The target was a DNA-binding transcriptional regulator of the LysR family.

Target sequence: MNDSSQQARRIGSFRQLLVAAPDVAAAFRSKTPDELAALPFIANGALDEPLVWRFTRRDIDSRTIRMRQSISINTTPAVLGAALAGGGLCVLPDYLVAEHLKSRRLVHVLPSWSLPTGGIHAVYPAARFRPPKITAFVAMLVQEGRTLASKFPE

Starting minibinder: MRRIDFDASVFEFSDSAEELGGNDVAFYIGFPDDPDDSLELRVKGPPDYAIEFLKRILKKRDLVIEEVNNIIRIRRR

This is the structural model for those sequences.
């Protein structure tokens, strides 16, 4: 708590969405996450725990699911590519899948259930140490982050 | 414009970064040592989430975003 040389600002947040191509999504008929392990899941090897996902609904209904890995892929953009090709279920940040949900190339599976959200933060020098270029860049991030959030009004 | 006066402490992580949520992404913004008018971002959290977020929010800007060894460099075209 004694490091006053840096400042943090939240520039946005993201949801994590369970998605799949339409044919894969159509194979899942349940309204709860309990049977997700019956379907192929694309593991994102960039994550610490790519197969274990806690689903919540209404704050008191919580189900932790261990997915059945069909393939592991080491980069997030390649996980997206595999999902678009019908390779299975996956969990991806909303900003990665927004255009594909709009075009219906991907489907949001179990939309009444939530996965953990994440914050997006910028950390930069406090004002007395801050070059103007960093101030301008942070301002740009904040502005563009608001614009991106407005594209997913839900 | 004198880049060598930049305080190297800008590249250090602060204790406030350790208070981020488990799924959070943080960009630590500073300058590289060279004078090419670029910014360096070091990331806490999933680096791919960070890079893809930046690409999408900055896609309309005239910027080049590159990753080398888990460091993101951003410069004008």
């Amino acid at each position: 708590m004694n490091d006053s040389s840096q400042q943090a600002r939240r520039i946005g947040s993201f949801r994590q969405l369970l998605v799949a191509a339409p044919d894969v999504a159509a194979a899942f008929r349940s309204k709860t996450p309990d049977e997700l392990a019956a379907l192929p899941f694309i593991a994102n090897g960039a994550l610490d725990e790519p197969l274990v996902w806690r689903f919540t609904r209404r704050d008191i209904d919580s189900r932790t699911i261990r997915m059945r890995q069909s393939i592991s892929i080491n980069t997030t953009p390649a996980v997206l590519g595999a999902a678009l090709a019908g390779g299975g279920l996956c969990v991806l940040p909303d900003y990665l899948v927004a255009e594909h949900l709009k075009s219906r190339r991907l489907v949001h599976v179990l939309p009444s259930w939530s996965l953990p959200t994440g914050g997006i933060h910028a950390v930069y020098p406090a004002a007395r140490f801050r070059p103007p270029k960093i101030t301008a860049f942070v301002a740009m991030l904040v502005q563009e982050g608001r614009t991106l959030a407005s594209k997913f009004p839900e | 414009m004198r880049r060598i006066d930049f305080d190297a402490s800008v590249f250090e992580f602060s204790d406030s970064a350790e208070e981020l949520g488990g799924n959070d992404v943080a960009f630590y913004i500073g300058f590289p040592d060279d004078p090419d008018d670029s910014l360096e971002l070091r990331v806490k959290g999933p680096p791919d989430y960070a890079i893809e977020f930046l690409k999408r929010i900055l896609k309309k800007r005239d910027l080049v975003i590159e990753e080398v060894n888990n460091i993101i460099r951003i410069r004008r075209r």

Every structure and every effect on binding described here was computed rather than measured.

Trial 1 made F13A/F53Y in the starting binder. Phe13 grazed target Asp3, while Phe53 lay against target Tyr95, Ile120 and Leu148. The pair ranked better and became the parent, the running best on which further mutations were made. Ala13 had no lasting contact and Tyr53 kept the same partners, so the cause was unclear, although binder Ile57 gained packing with target Leu141.

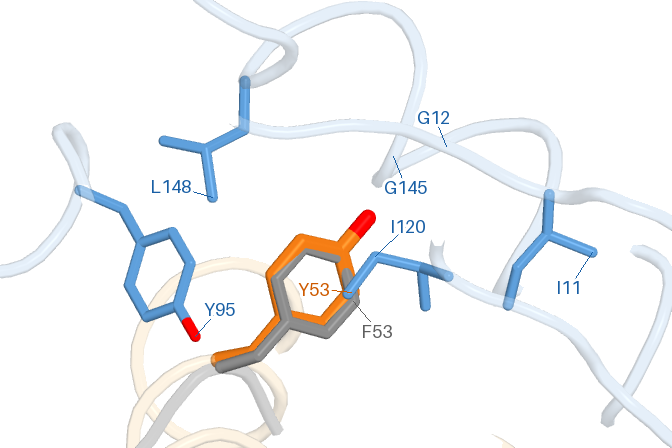
F53Y, with the old side chain in gray, the new in orange, and target residues including Tyr95, Ile120 and Leu148 in blue. Only one of the repeated predictions is pictured each time, with dashes for its possible hydrogen bonds; the text goes by what most predictions agree on, which may be fewer bonds.

Trial 2, L20F/L39R, changed a loop leucine on target His121 and a strand leucine on target Lys133 and Phe137. It ranked far worse than the parent. Phe20 added target Ala8, but Arg39 left both partners, the binder shifted, and its Asp37 lost a salt bridge to Lys133. A positive charge probably suited neither the aromatic ring nor the lysine.

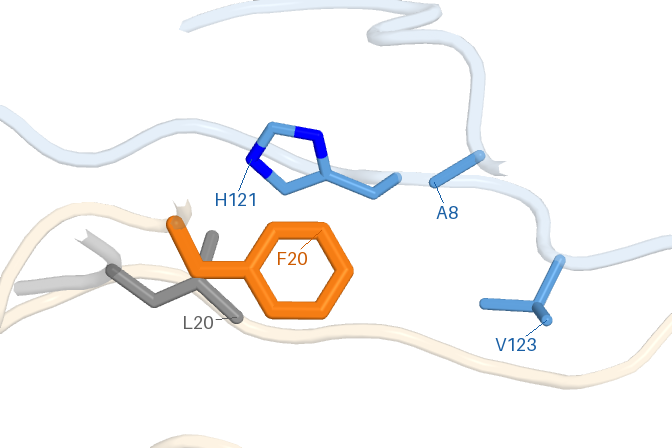
L20F beside target Ala8, His121 and Val123.

Trial 3, M1F/Y53F, altered the free N-terminal residue and the tyrosine resting on target Tyr95, Ile120 and Leu148. It came out behind in the prediction. Phe1 stayed unengaged, while Phe53 kept those partners and added target Ile11 and Gly12 in a shifted pose. Together with trial 1, this suggested a preference for tyrosine, though no hydrogen bond from its hydroxyl appeared to explain it.

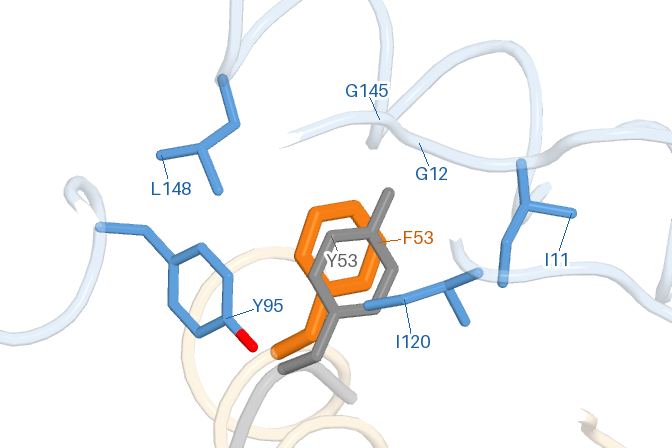
Y53F among target Ile11, Tyr95, Ile120 and Leu148.

In trial 4, D37K/L63F replaced the aspartate paired with target Lys133 and a leucine that skimmed target Met140. The pair was predicted to diminish binding sharply. Phe63 settled against Met140, but Lys37 lost the salt bridge and a backbone hydrogen bond. Repulsion between the lysines was a likely cause, though the larger Phe63 may also have displaced binder Leu58, which left target Phe137 and Leu141.

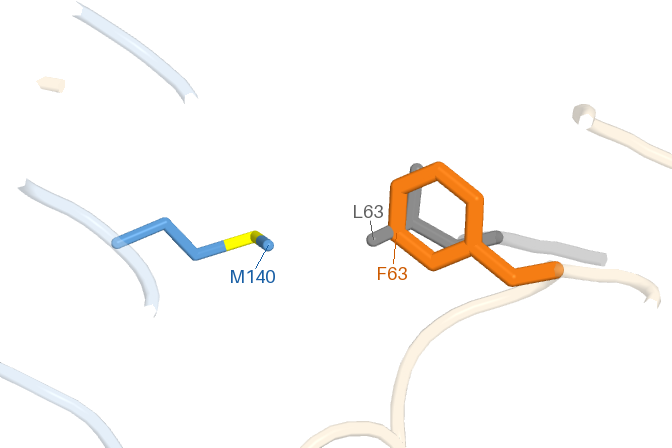
L63F next to target Met140.

Trial 5, S9V/E12L, changed two loop residues that only brushed the target's N-terminal segment. It ranked worse. Neither replacement held a contact, and binder Asp37 lost its backbone hydrogen bond to target Lys133. The mutations may have added hydrophobic surface with nothing to bury it against.

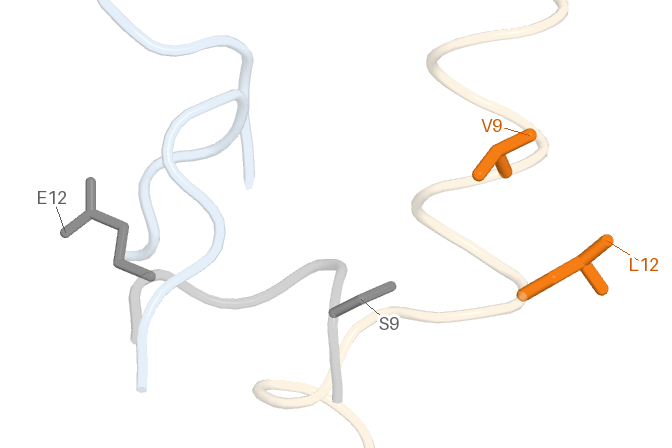
S9V/E12L, with the old binder laid onto the new pose and no target residue near enough to draw.

Trial 6 tested D24E/L58A. Binder Asp24 hydrogen-bonded to target Gly119 and His121, and the helical Leu58 covered target Phe137, Met140 and Leu141. The variant came out far behind in the prediction. Glu24 preserved the hydrogen bonds whereas Ala58 no longer reached the target, making lost hydrophobic packing the likelier explanation.

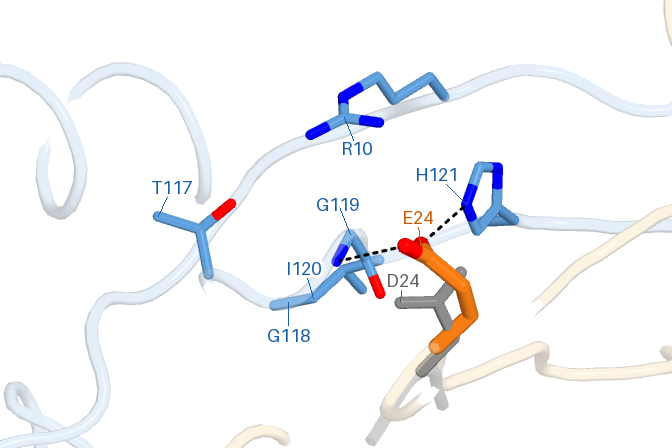
D24E near target Gly119, Ile120 and His121.

Trial 7, V25A/I29V, shortened two residues in the binder strand that paired with target Gly119, His121 and Val123; Ile29 also touched target Ile134 and Phe137. It ranked much worse. The backbone pairing survived, but the pose moved and Val29 fell short of Phe137. Strand pairing apparently needed side-chain support, although neither mutation was tested alone.

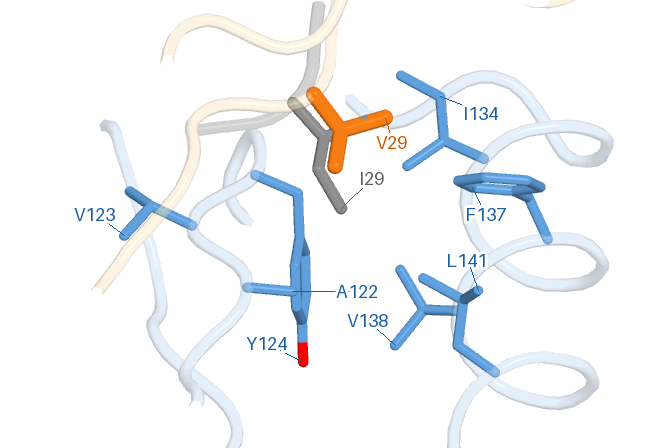
I29V with target Val123, Ile134 and Phe137.

Trial 8 introduced L20I/Y49F. Binder Leu20 leaned on target His121, and Tyr49 sat among target Phe14, Leu47, Thr76 and Pro93. The ranking was essentially unchanged, and the parent was kept. Both replacements retained their contacts, suggesting that similar hydrophobic shapes sufficed.

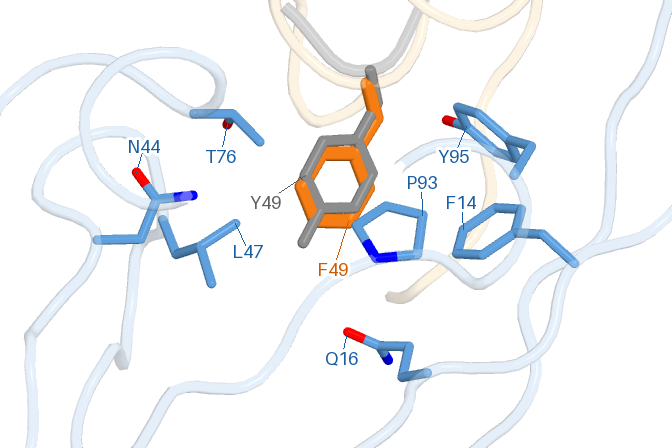
Y49F among target Phe14, Leu47, Thr76 and Pro93.

Trial 9 combined F27K/L63F. Binder Phe27 rested on target Ile120 and made backbone hydrogen bonds to His121 and Val123, while binder Leu63 lay at the edge of target Met140. Binding was predicted to diminish greatly. Lys27 held none of those contacts, and Phe63 met target Phe137 as the binder moved. Putting a charge in a hydrophobic site probably disrupted the strand pairing, but L63F, shared with trial 4, could also have contributed.

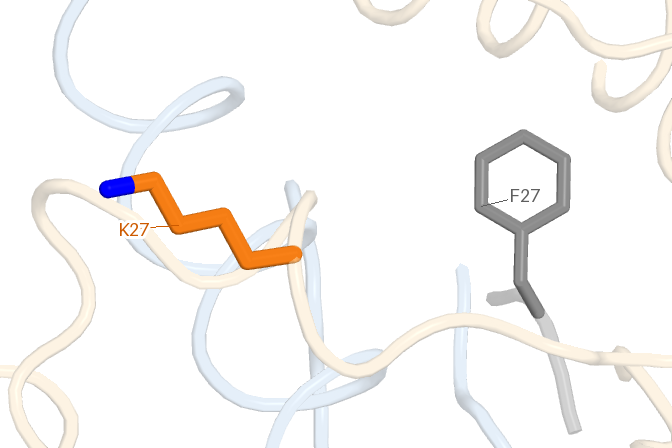
F27K, with the old binder superposed on the new pose and no target residue within drawing range.

Trial 10, V10I/I74G, changed a loop valine that grazed the target's N-terminal segment and a strand isoleucine on target Phe137. It ranked far below the parent. Neither new residue kept a contact, and in the altered pose binder Leu58 also left Phe137. Glycine likely hollowed out this hydrophobic cluster and may have loosened the strand.

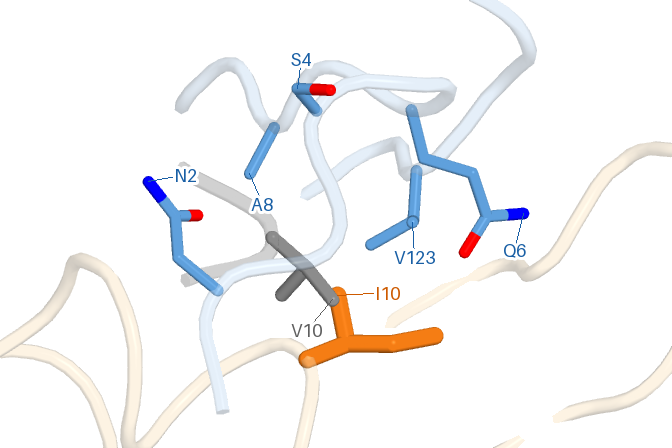
V10I with target Asn2, Ser4, Gln6, Ala8 and Val123.

In trial 11, L20F/Y53E replaced the leucine on target His121 and the tyrosine on target Tyr95, Ile120 and Leu148. The pair came out well behind in the prediction. Phe20 broadened its contacts, but Glu53 only skimmed Tyr95 and Leu148, and the pose shifted. A carboxylate seemed a poor substitute for a ring in this nonpolar site, though Phe20 had now appeared in two large losses.

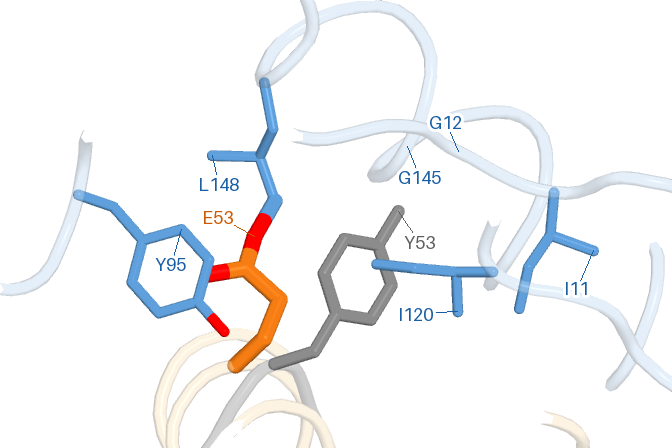
Y53E facing target Tyr95, Ile120 and Leu148.

Trial 12 made F31L/R56A. Binder Phe31 touched target Pro131, Lys133 and Ile134, while Arg56 lay along target Tyr95 and hydrogen-bonded to its backbone. The pair was predicted to boost binding and became the new parent. Leu31 kept the same partners, and Ala56 still touched Tyr95 without the hydrogen bond. Binder Pro47 gained a backbone hydrogen bond to target Thr76, though some contacts elsewhere were lost. Smaller side chains may have let the binder seat better, but neither mutation could be credited alone.

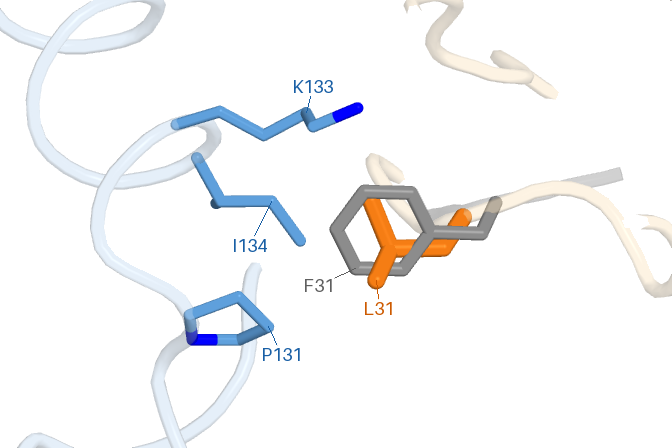
F31L beside target Pro131, Lys133 and Ile134.

Trial 13 tested G30Y/Y49F. Binder Gly30 scarcely reached target Ile134, and Tyr49, nestled against target Phe14, Thr76 and Pro93, hydrogen-bonded to Gln16 in this parent. The variant ranked about level and was not kept. The pose shifted, Tyr30 remained marginal, and Phe49 lost the Gln16 bond while picking up target Leu47. As in trial 8, the ring seemed to matter more than the hydroxyl.

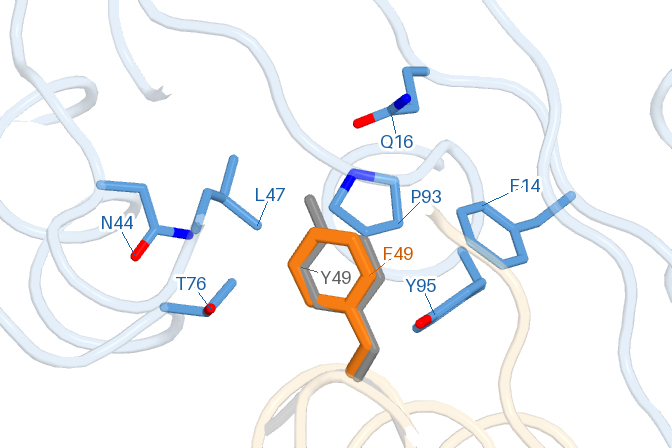
Y49F with target Phe14, Gln16, Leu47, Thr76 and Pro93.

Trial 14, V10A/A26S, changed a valine loosely touching target Gln7, Arg9 and Tyr124 and an alanine just reaching target His121. Predicted binding hardly moved, and the parent stayed. Ala10 made no lasting contact and Ser26 remained marginal, consistent with neither side chain contributing much.

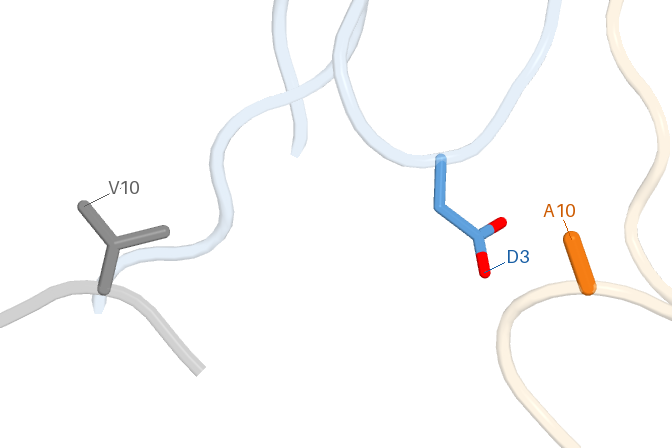
V10A and target Asp3, with the old binder laid onto the new pose.

Trial 15 introduced F11M/I57Y. Binder Phe11 brushed target Gln7 and Arg9, and Ile57 sat against target Leu141, Glu144 and Leu148. The result was roughly a tie, leaving the parent in place. Met11 was unengaged, while Tyr57 kept Glu144 and exchanged the leucines for target Tyr95 and Gly145, perhaps an even trade.

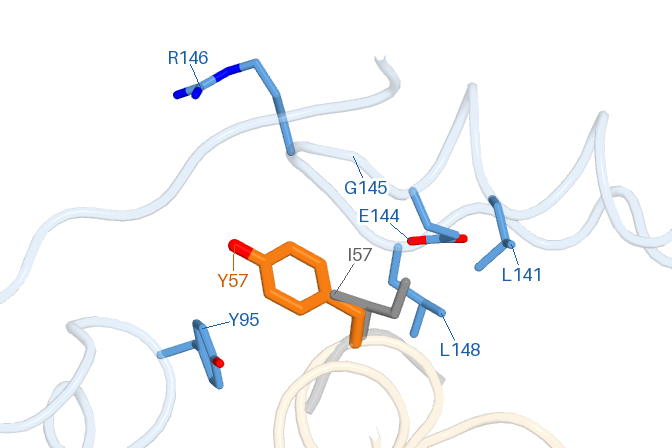
I57Y among target Tyr95, Leu141, Glu144, Gly145 and Leu148.

Trial 16, A26D/R61M, replaced the strand alanine near target His121 and a loop arginine that touched target Met140 and formed a salt bridge with Glu144. It ranked far worse. Met61 retained only Met140. In a shifted pose, Asp26 hydrogen-bonded to target Gly119 and His121, while binder Asp24 lost Gly119. The missing salt bridge, competition between the aspartates, or both could have been responsible.

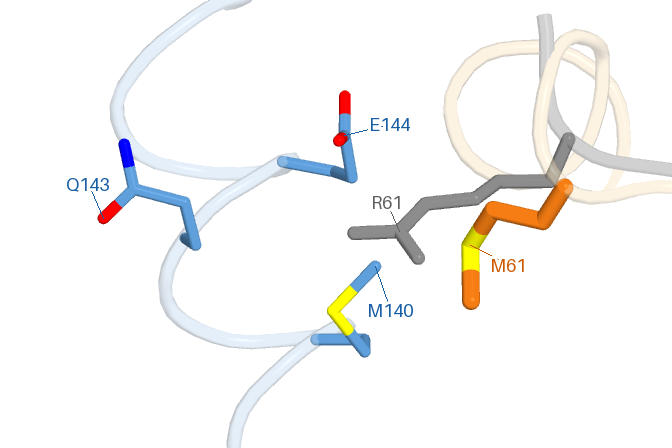
R61M beside target Met140, Gln143 and Glu144.

The best design came from trial 12 and carried F13A/F31L/F53Y/R56A. It ranked far better than the start, with a confidently predicted interface.

Final sequence: MRRIDFDASVFEASDSAEELGGNDVAFYIGLPDDPDDSLELRVKGPPDYAIEYLKAILKKRDLVIEEVNNIIRIRRR

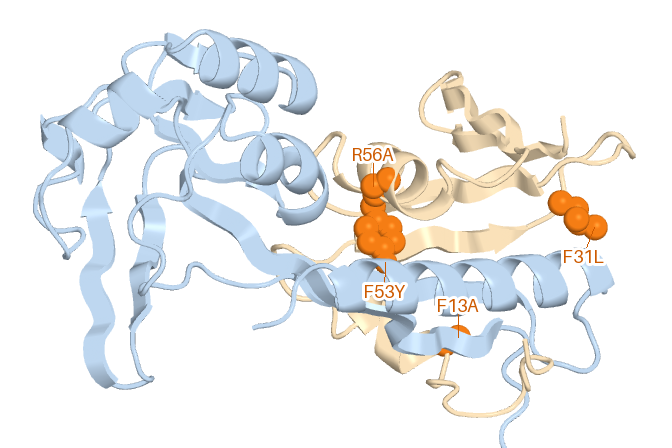
The final complex, with the target in pale blue, the binder in pale orange and side chains differing from the start as orange spheres.

The predictions favored a binder whose strand residues 25, 27 and 29 paired with target Gly119, His121 and Val123, supported by binder Asp24's hydrogen bonds and Phe27's packing on target Ile120. They also favored substantial hydrophobic side chains at binder positions 29, 39, 58 and 74, around target Phe137. On the binder helix, either aromatic ring tried served at 49, while tyrosine appeared preferable at 53. The best design kept salt bridges from binder Asp37 to target Lys133 and from binder Arg61 to target Glu144, along with the smaller Leu31 and Ala56.

Because mutations came in pairs, these assignments remained inferences. The changes to avoid, as predicted, were charges at binder positions 27, 39 and 53, trimming the side chains around target Phe137, and removing either salt bridge.